The starting design is a nanobody set against a bacterial protein, ribosomal RNA small subunit methyltransferase D. Every structure and outcome here is a computed prediction rather than a laboratory measurement.

Target sequence: MGKLRIIAGRWKRRTLRFPEGAGVRPTPDRVRETLFNWLAPRLPGARCLDLFAGSGALGFEAASRGASEVVLVEQSARLARWLRETASALGAEAVRVVQADALAWLQGFPAERYDIVFIDPPFARGELLEGACRRLHEGGWLAPGALVYLECAAPESALALPEGWRVPRSGKAGGVRYYLAAPSACG

Starting nanobody: QVQLVESGGGSVQAGGSLRLSCAASGSISSFRAVGWFRQAPGKEREGVAALSTRLKLTYYADSVKGRFTVSLDNAKNTVYLQMNSLKPEDTALYYCAASDSRYFSGIRAEAYNYWGQGTQVTVSA

Numbering is sequential along each chain, not by antibody convention. The binder's Ala33, Ala50, Ser52, Leu57, Tyr59 and Phe104 gather around the target's Phe109, while its CDR3 loop also reaches target Trp105 and the strands bearing Glu69, Val71 and Arg96. Each round edits binder residues in the parent, the best design so far.

With Thr53 to Ile and Ser105 to Thr, does the binder become less sticky toward the target?

Prediction: Yes, less sticky. In CDR3, Ser105 hydrogen-bonds to the backbone of target Trp105 and Gln107. Threonine trades those bonds for nonpolar contact with target Pro110 and Trp141. Position 53 makes no lasting contact either way, though its edit may still contribute.

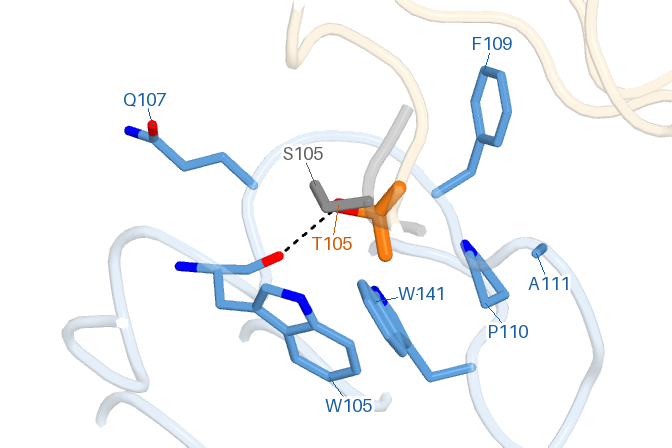
Ser105 to Thr near target Trp105, Gln107, Pro110 and Trp141, with the old side chain gray, the new one orange and target residues blue. Here and below, any dashes link polar atoms that lie close in one sampled model; the text follows the consensus of the predictions, so the two can differ.

After Arg32 to Tyr, Ser105 to Thr and Ile107 to His, how well does the binder bind?

Prediction: Probably better than before. Ile107 touches only target Gln107, whereas histidine's polar ring lies against target Trp105, Gln107 and Gly108 and hydrogen-bonds to the backbone of target Ala104 and Gly108. In CDR1, Tyr32 gives up arginine's salt bridge to target Glu112 but adds contact with target Ala111. This time Thr105 keeps the bond to target Trp105. The three edits share the credit and enter the parent.

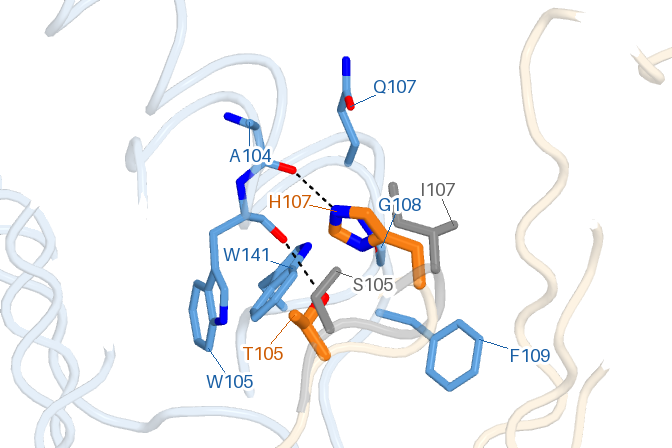
Ser105 to Thr and Ile107 to His near target Ala104, Trp105, Gln107 and Gly108.

Is the variant with Tyr32 to Phe and Ala50 to Lys predicted to bind more strongly?

Prediction: No, far more weakly, with no reliable placement on the target. Ala50 sits against target Phe109, where a long, charged lysine plausibly fits badly. Position 32 also loses its hydroxyl beside target Glu112.

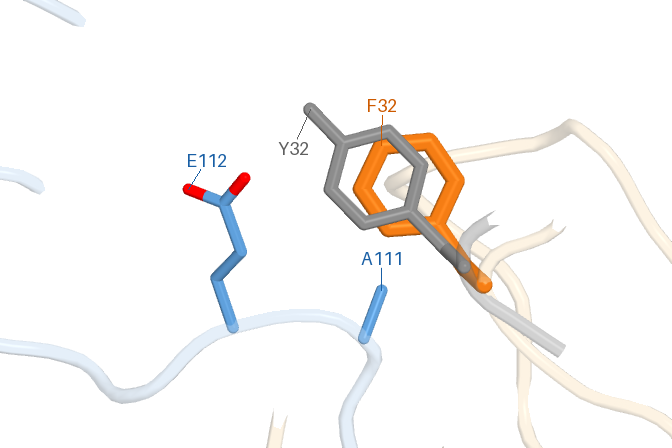
Tyr32 to Phe near target Ala111 and Glu112.

Would one anticipate weaker binding from Ser52 to Asn and Thr53 to Ile?

Prediction: Yes, weaker binding is anticipated. In CDR2, Asn52 keeps serine's contact with target Phe109 and adds hydrogen bonds to the backbone of target Pro110 and Ala111, while binder Leu55 loses Pro110. The contacts do not clearly explain the decline. Ile53, still without a partner, has now appeared in two weaker variants.

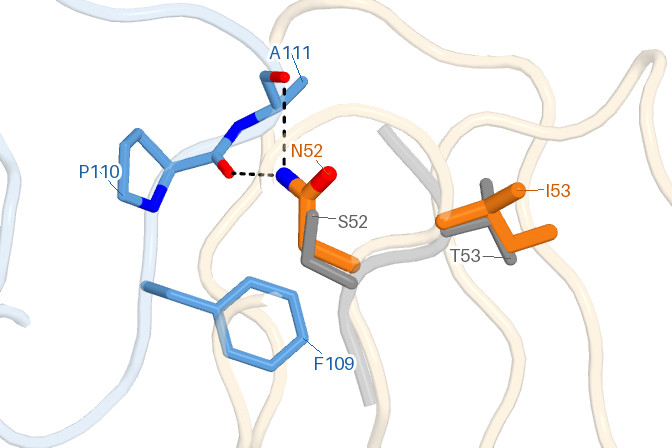
Ser52 to Asn and Thr53 to Ile near target Phe109, Pro110 and Ala111.

Do Arg54 to Ser, Leu55 to Pro and Tyr59 to Asp make the binder less sticky?

Prediction: Yes, much less sticky, and the binding position becomes uncertain. The edits remove Arg54's salt bridge to target Glu112, Leu55's cover over target Pro110, Glu112 and Arg113, and Tyr59's ring beside target Gln107 and Phe109. Proline may also distort CDR2.

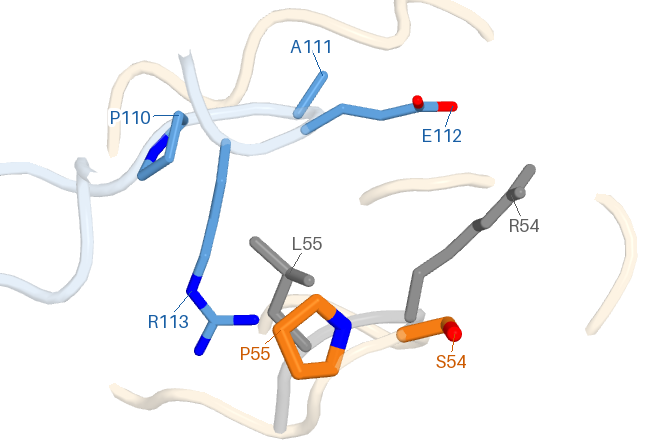
Leu55 to Pro and Arg54 to Ser, overlaid on the parent's pose, near target Pro110, Glu112 and Arg113.

How well does the binder bind after Arg102 to Thr and Tyr103 to Asp?

Prediction: Probably less well than before. Arg102 forms salt bridges with target Glu69 and Glu112, which short, neutral threonine cannot replace. Tyr103 spans target Glu69, Val71 and Arg96, while aspartate retains only Arg96. Both losses probably matter.

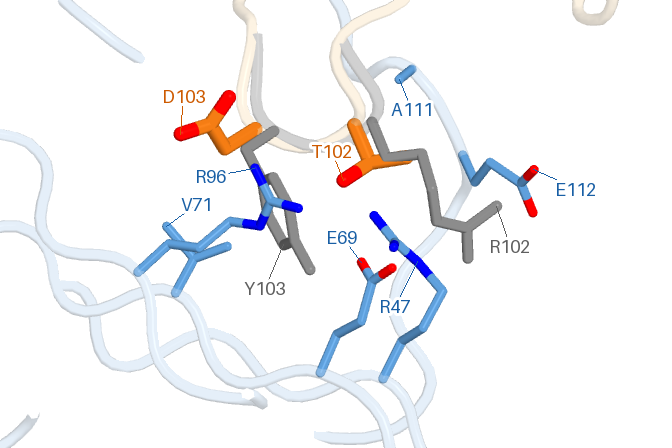
Arg102 to Thr and Tyr103 to Asp near target Glu69, Val71, Arg96 and Glu112.

Are Ser52 to Trp and Leu57 to Asn predicted to strengthen binding?

Prediction: No, binding appears far weaker, and no dependable complex emerges. Both original residues border target Phe109, with Leu57 also reaching target Gly140. Tryptophan may overcrowd this spot, while asparagine takes away a greasy surface suited to the ring.

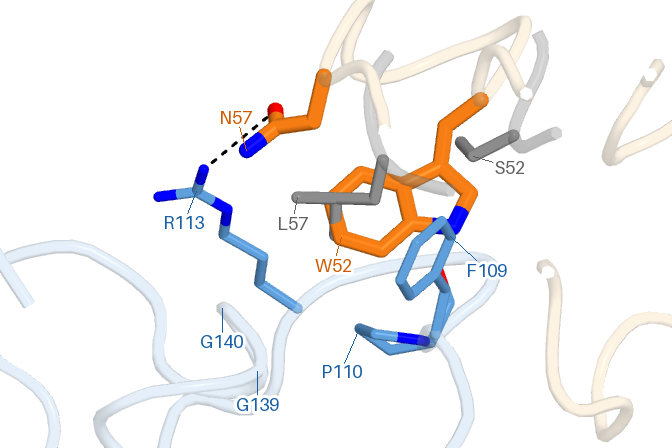
Ser52 to Trp and Leu57 to Asn near target Phe109, Pro110 and Gly140.

Would one expect Ser52 to Asn with His107 to Thr to bind less well than the parent?

Prediction: Yes, much less well. Asn52 again makes its hydrogen bonds, but Thr107 loses both of histidine's and touches only target Gly108. Binder Arg108 also releases the backbone of target Gln99. Losing histidine's reach seems the likelier cause.

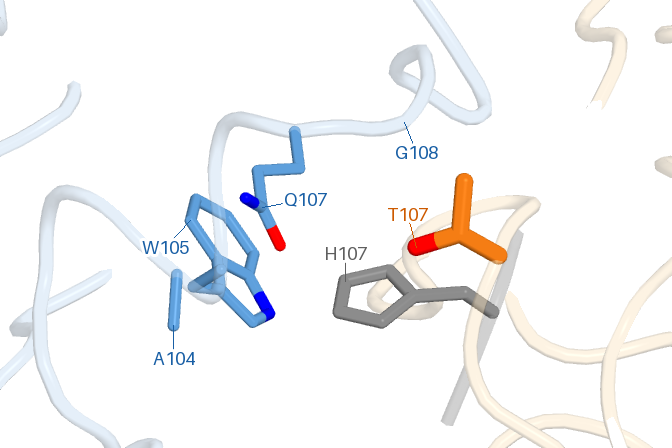
His107 to Thr near target Ala104, Trp105, Gln107 and Gly108.

With Phe104 to Ala and His107 to Ile, is the binder less sticky?

Prediction: Yes, less sticky. Binder Ala104 gives up the ring's contacts with target Phe109, Pro110 and Ala111 but forms a backbone hydrogen bond with that alanine. Ile107 holds no stable contact, and binder Arg108 again loses target Gln99, further suggesting that histidine steadies this part of CDR3.

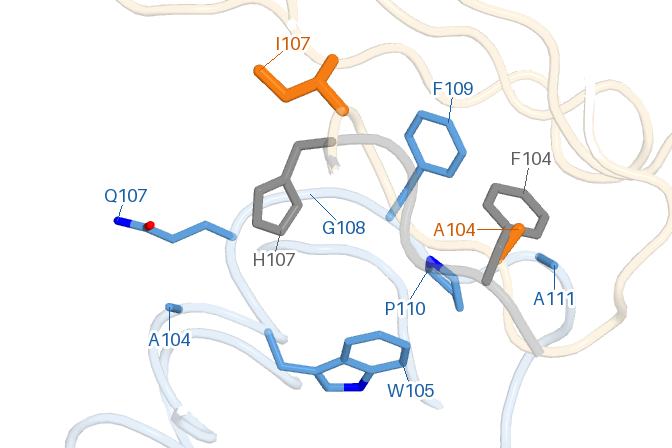
Phe104 to Ala and His107 to Ile near target Trp105, Gly108, Phe109 and Ala111.

After Thr58 to Asp and Gly106 to Val, how does binding fare?

Prediction: Probably far worse, with no trustworthy docking position. Gly106 bonds backbone to backbone with target Phe109, a close approach that branched valine may obstruct. Thr58 only grazes the same residue, but the new charge there could also contribute.

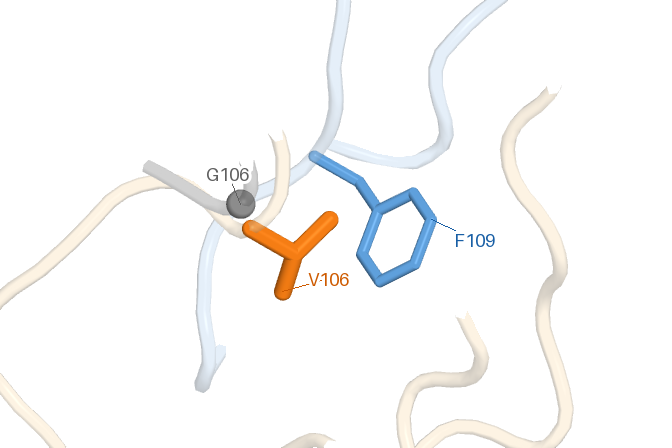
Gly106 to Val near target Phe109.

Is stronger binding predicted for Leu55 to Trp and Gly106 to Ala?

Prediction: No, it appears much weaker. Trp55 hydrogen-bonds to the backbone of target Ala111 and keeps Arg113, but loses leucine's contacts with target Pro110 and Glu112. Ala106 preserves the backbone bond to target Phe109 and adds contact with it. Poor fit at 55 or strain at 106 could be responsible.

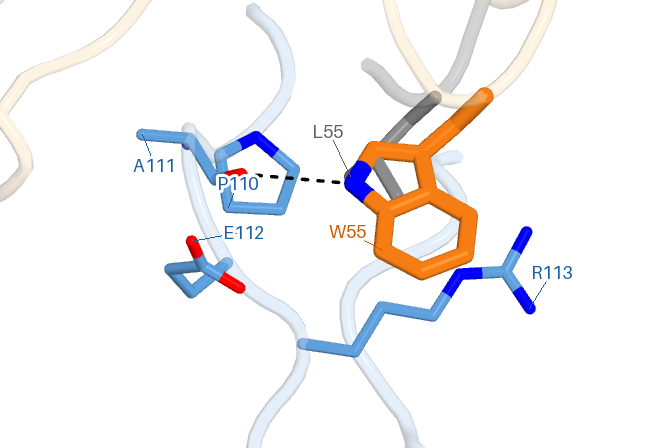
Leu55 to Trp near target Pro110, Ala111, Glu112 and Arg113.

Would one anticipate weaker binding from Leu55 to Ile, Leu57 to Ile and Arg102 to Lys?

Prediction: Yes, far weaker. Ile57 keeps leucine's partners, but Ile55 loses target Glu112, and Lys102 pairs only with target Glu69. Arginine's broad charged tip seems better able to span both glutamates, although these conservative edits cannot be judged separately.

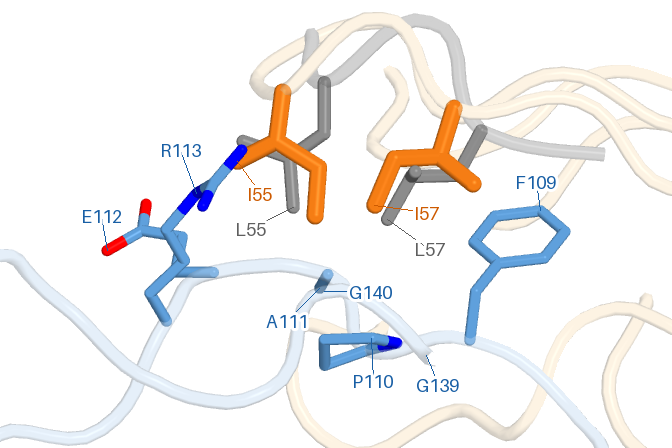
Leu55 to Ile and Leu57 to Ile near target Phe109, Pro110, Glu112 and Arg113.

Does the binder become less sticky with Ser52 to Asn and Phe104 to Ala?

Prediction: No, it becomes stickier. Asn52 bonds to the backbone of target Pro110 and Ala111, and binder Ala104 also bonds to that alanine. Binder Tyr32 gains a hydrogen bond to target Glu112, and Thr105 moves its bonding from target Trp105 to Phe109. Both edits appeared earlier in weaker variants. Perhaps their companions were at fault, or removing the ring lets asparagine settle better. Both carry forward.

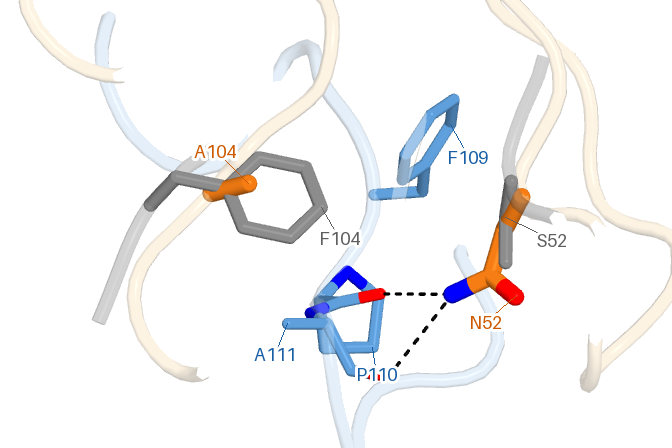
Ser52 to Asn and Phe104 to Ala near target Phe109, Pro110 and Ala111.

How well does the binder bind after its Tyr103 to Thr and Ala111 to Asp edits?

Prediction: Probably better than before. Thr103 keeps target Val71 and Arg96 and adds Val98, so its methyl group may suit these valines better than the earlier aspartate did. Binder Arg102 now touches target Arg96 despite their like charges. Position 111 has no lasting contact before or after, leaving its role unclear. Both edits join the parent.

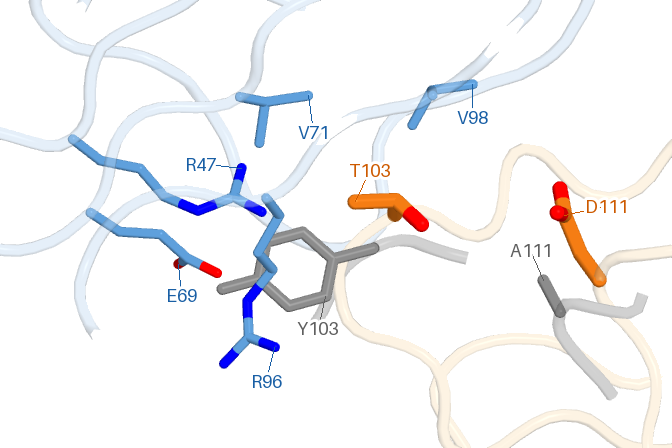
Tyr103 to Thr and binder Ala111 to Asp, with target Val71, Arg96 and Val98.

Are Leu51 to Lys and Ser101 to Thr predicted to tighten binding?

Prediction: No, it appears comparable. Old and new residues alike only brush the target, position 51 at Phe109 and position 101 at Ala111, which may explain the tolerance. Binder Tyr32's hydrogen bond and Leu55's contact with target Glu112 lapse without evident cost. The parent stays.

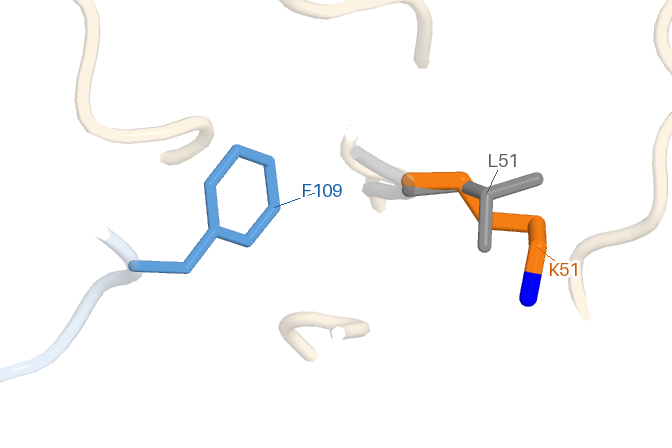
Leu51 to Lys near target Phe109.

Would one expect weaker binding from Leu51 to Val and Gly106 to Arg?

Prediction: Yes, much weaker. Position 51 remains peripheral. Gly106 now only skims target Phe109, while arginine leans on target Trp105. CDR3 gains contacts, but binder Tyr32 loses target Glu112 and Ala33 loses target Phe109, suggesting that the added bulk displaces the binder.

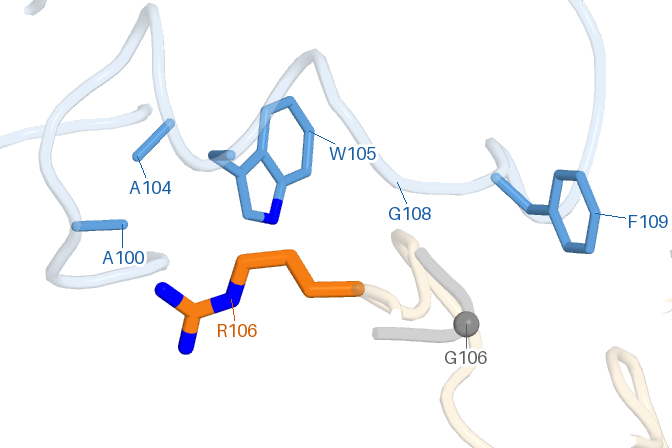
Gly106 to Arg near target Trp105, Gly108 and Phe109.

With Tyr32 to Asn and Ala50 to Val, does the binder become less sticky?

Prediction: Yes, less sticky. Short Asn32 loses tyrosine's contacts with target Ala111 and Glu112, including the hydrogen bond. Val50 still meets target Phe109, so the missing tyrosine is the more visible explanation.

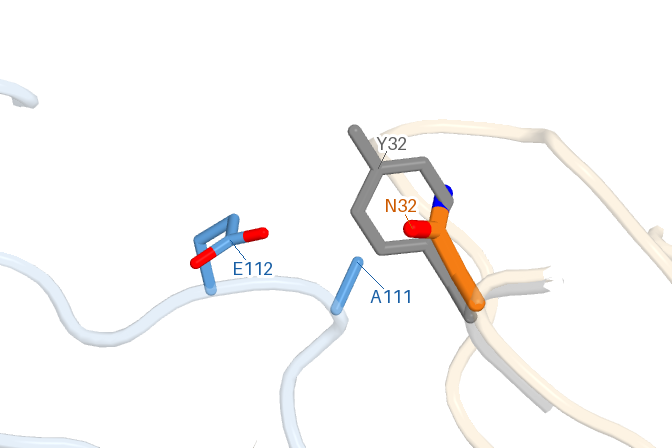
Tyr32 to Asn near target Ala111 and Glu112.

The best design comes from round 14 and carries Tyr32, Asn52, Thr103, Ala104, Thr105, His107 and Asp111. Its interface is modelled with confidence, and it is predicted to bind far better than the start.

Final sequence: QVQLVESGGGSVQAGGSLRLSCAASGSISSFYAVGWFRQAPGKEREGVAALNTRLKLTYYADSVKGRFTVSLDNAKNTVYLQMNSLKPEDTALYYCAASDSRTATGHRAEDYNYWGQGTQVTVSA

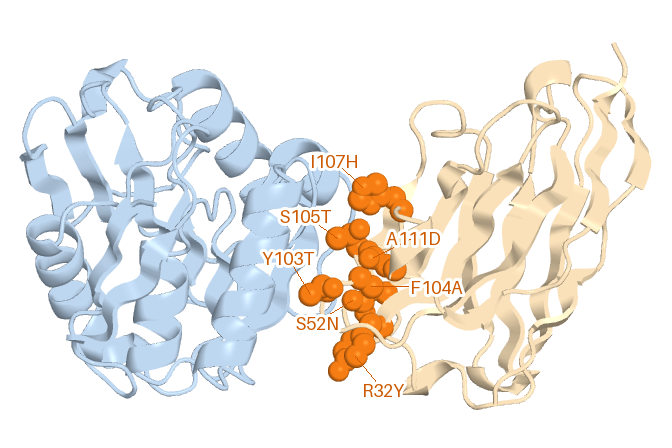
The whole final complex, with the target pale blue, the binder pale orange and side chains that differ from the start as orange spheres.

For this target, the predictions favor surrounding its Phe109 with small binder residues at 33 and 50, leucine at 57 and tyrosine at 59. The neighboring target backbone offers hydrogen bonds, taken up by binder Asn52, Ala104 and Thr105, while binder His107 bonds beside target Trp105. The target's Glu69 and Glu112 suit a bridging arginine at binder position 102, with binder Tyr32, Arg54 and Leu55 also meeting Glu112. Its Val71 and Val98 accept a compact threonine at 103.

Although every edit comes with companions, the predictions argue against replacing binder Gly106, His107, Arg102, Leu55 or Tyr32, and against placing a charge at 50 or great bulk at 52. They favor close fit and backbone hydrogen bonds over simply adding larger side chains.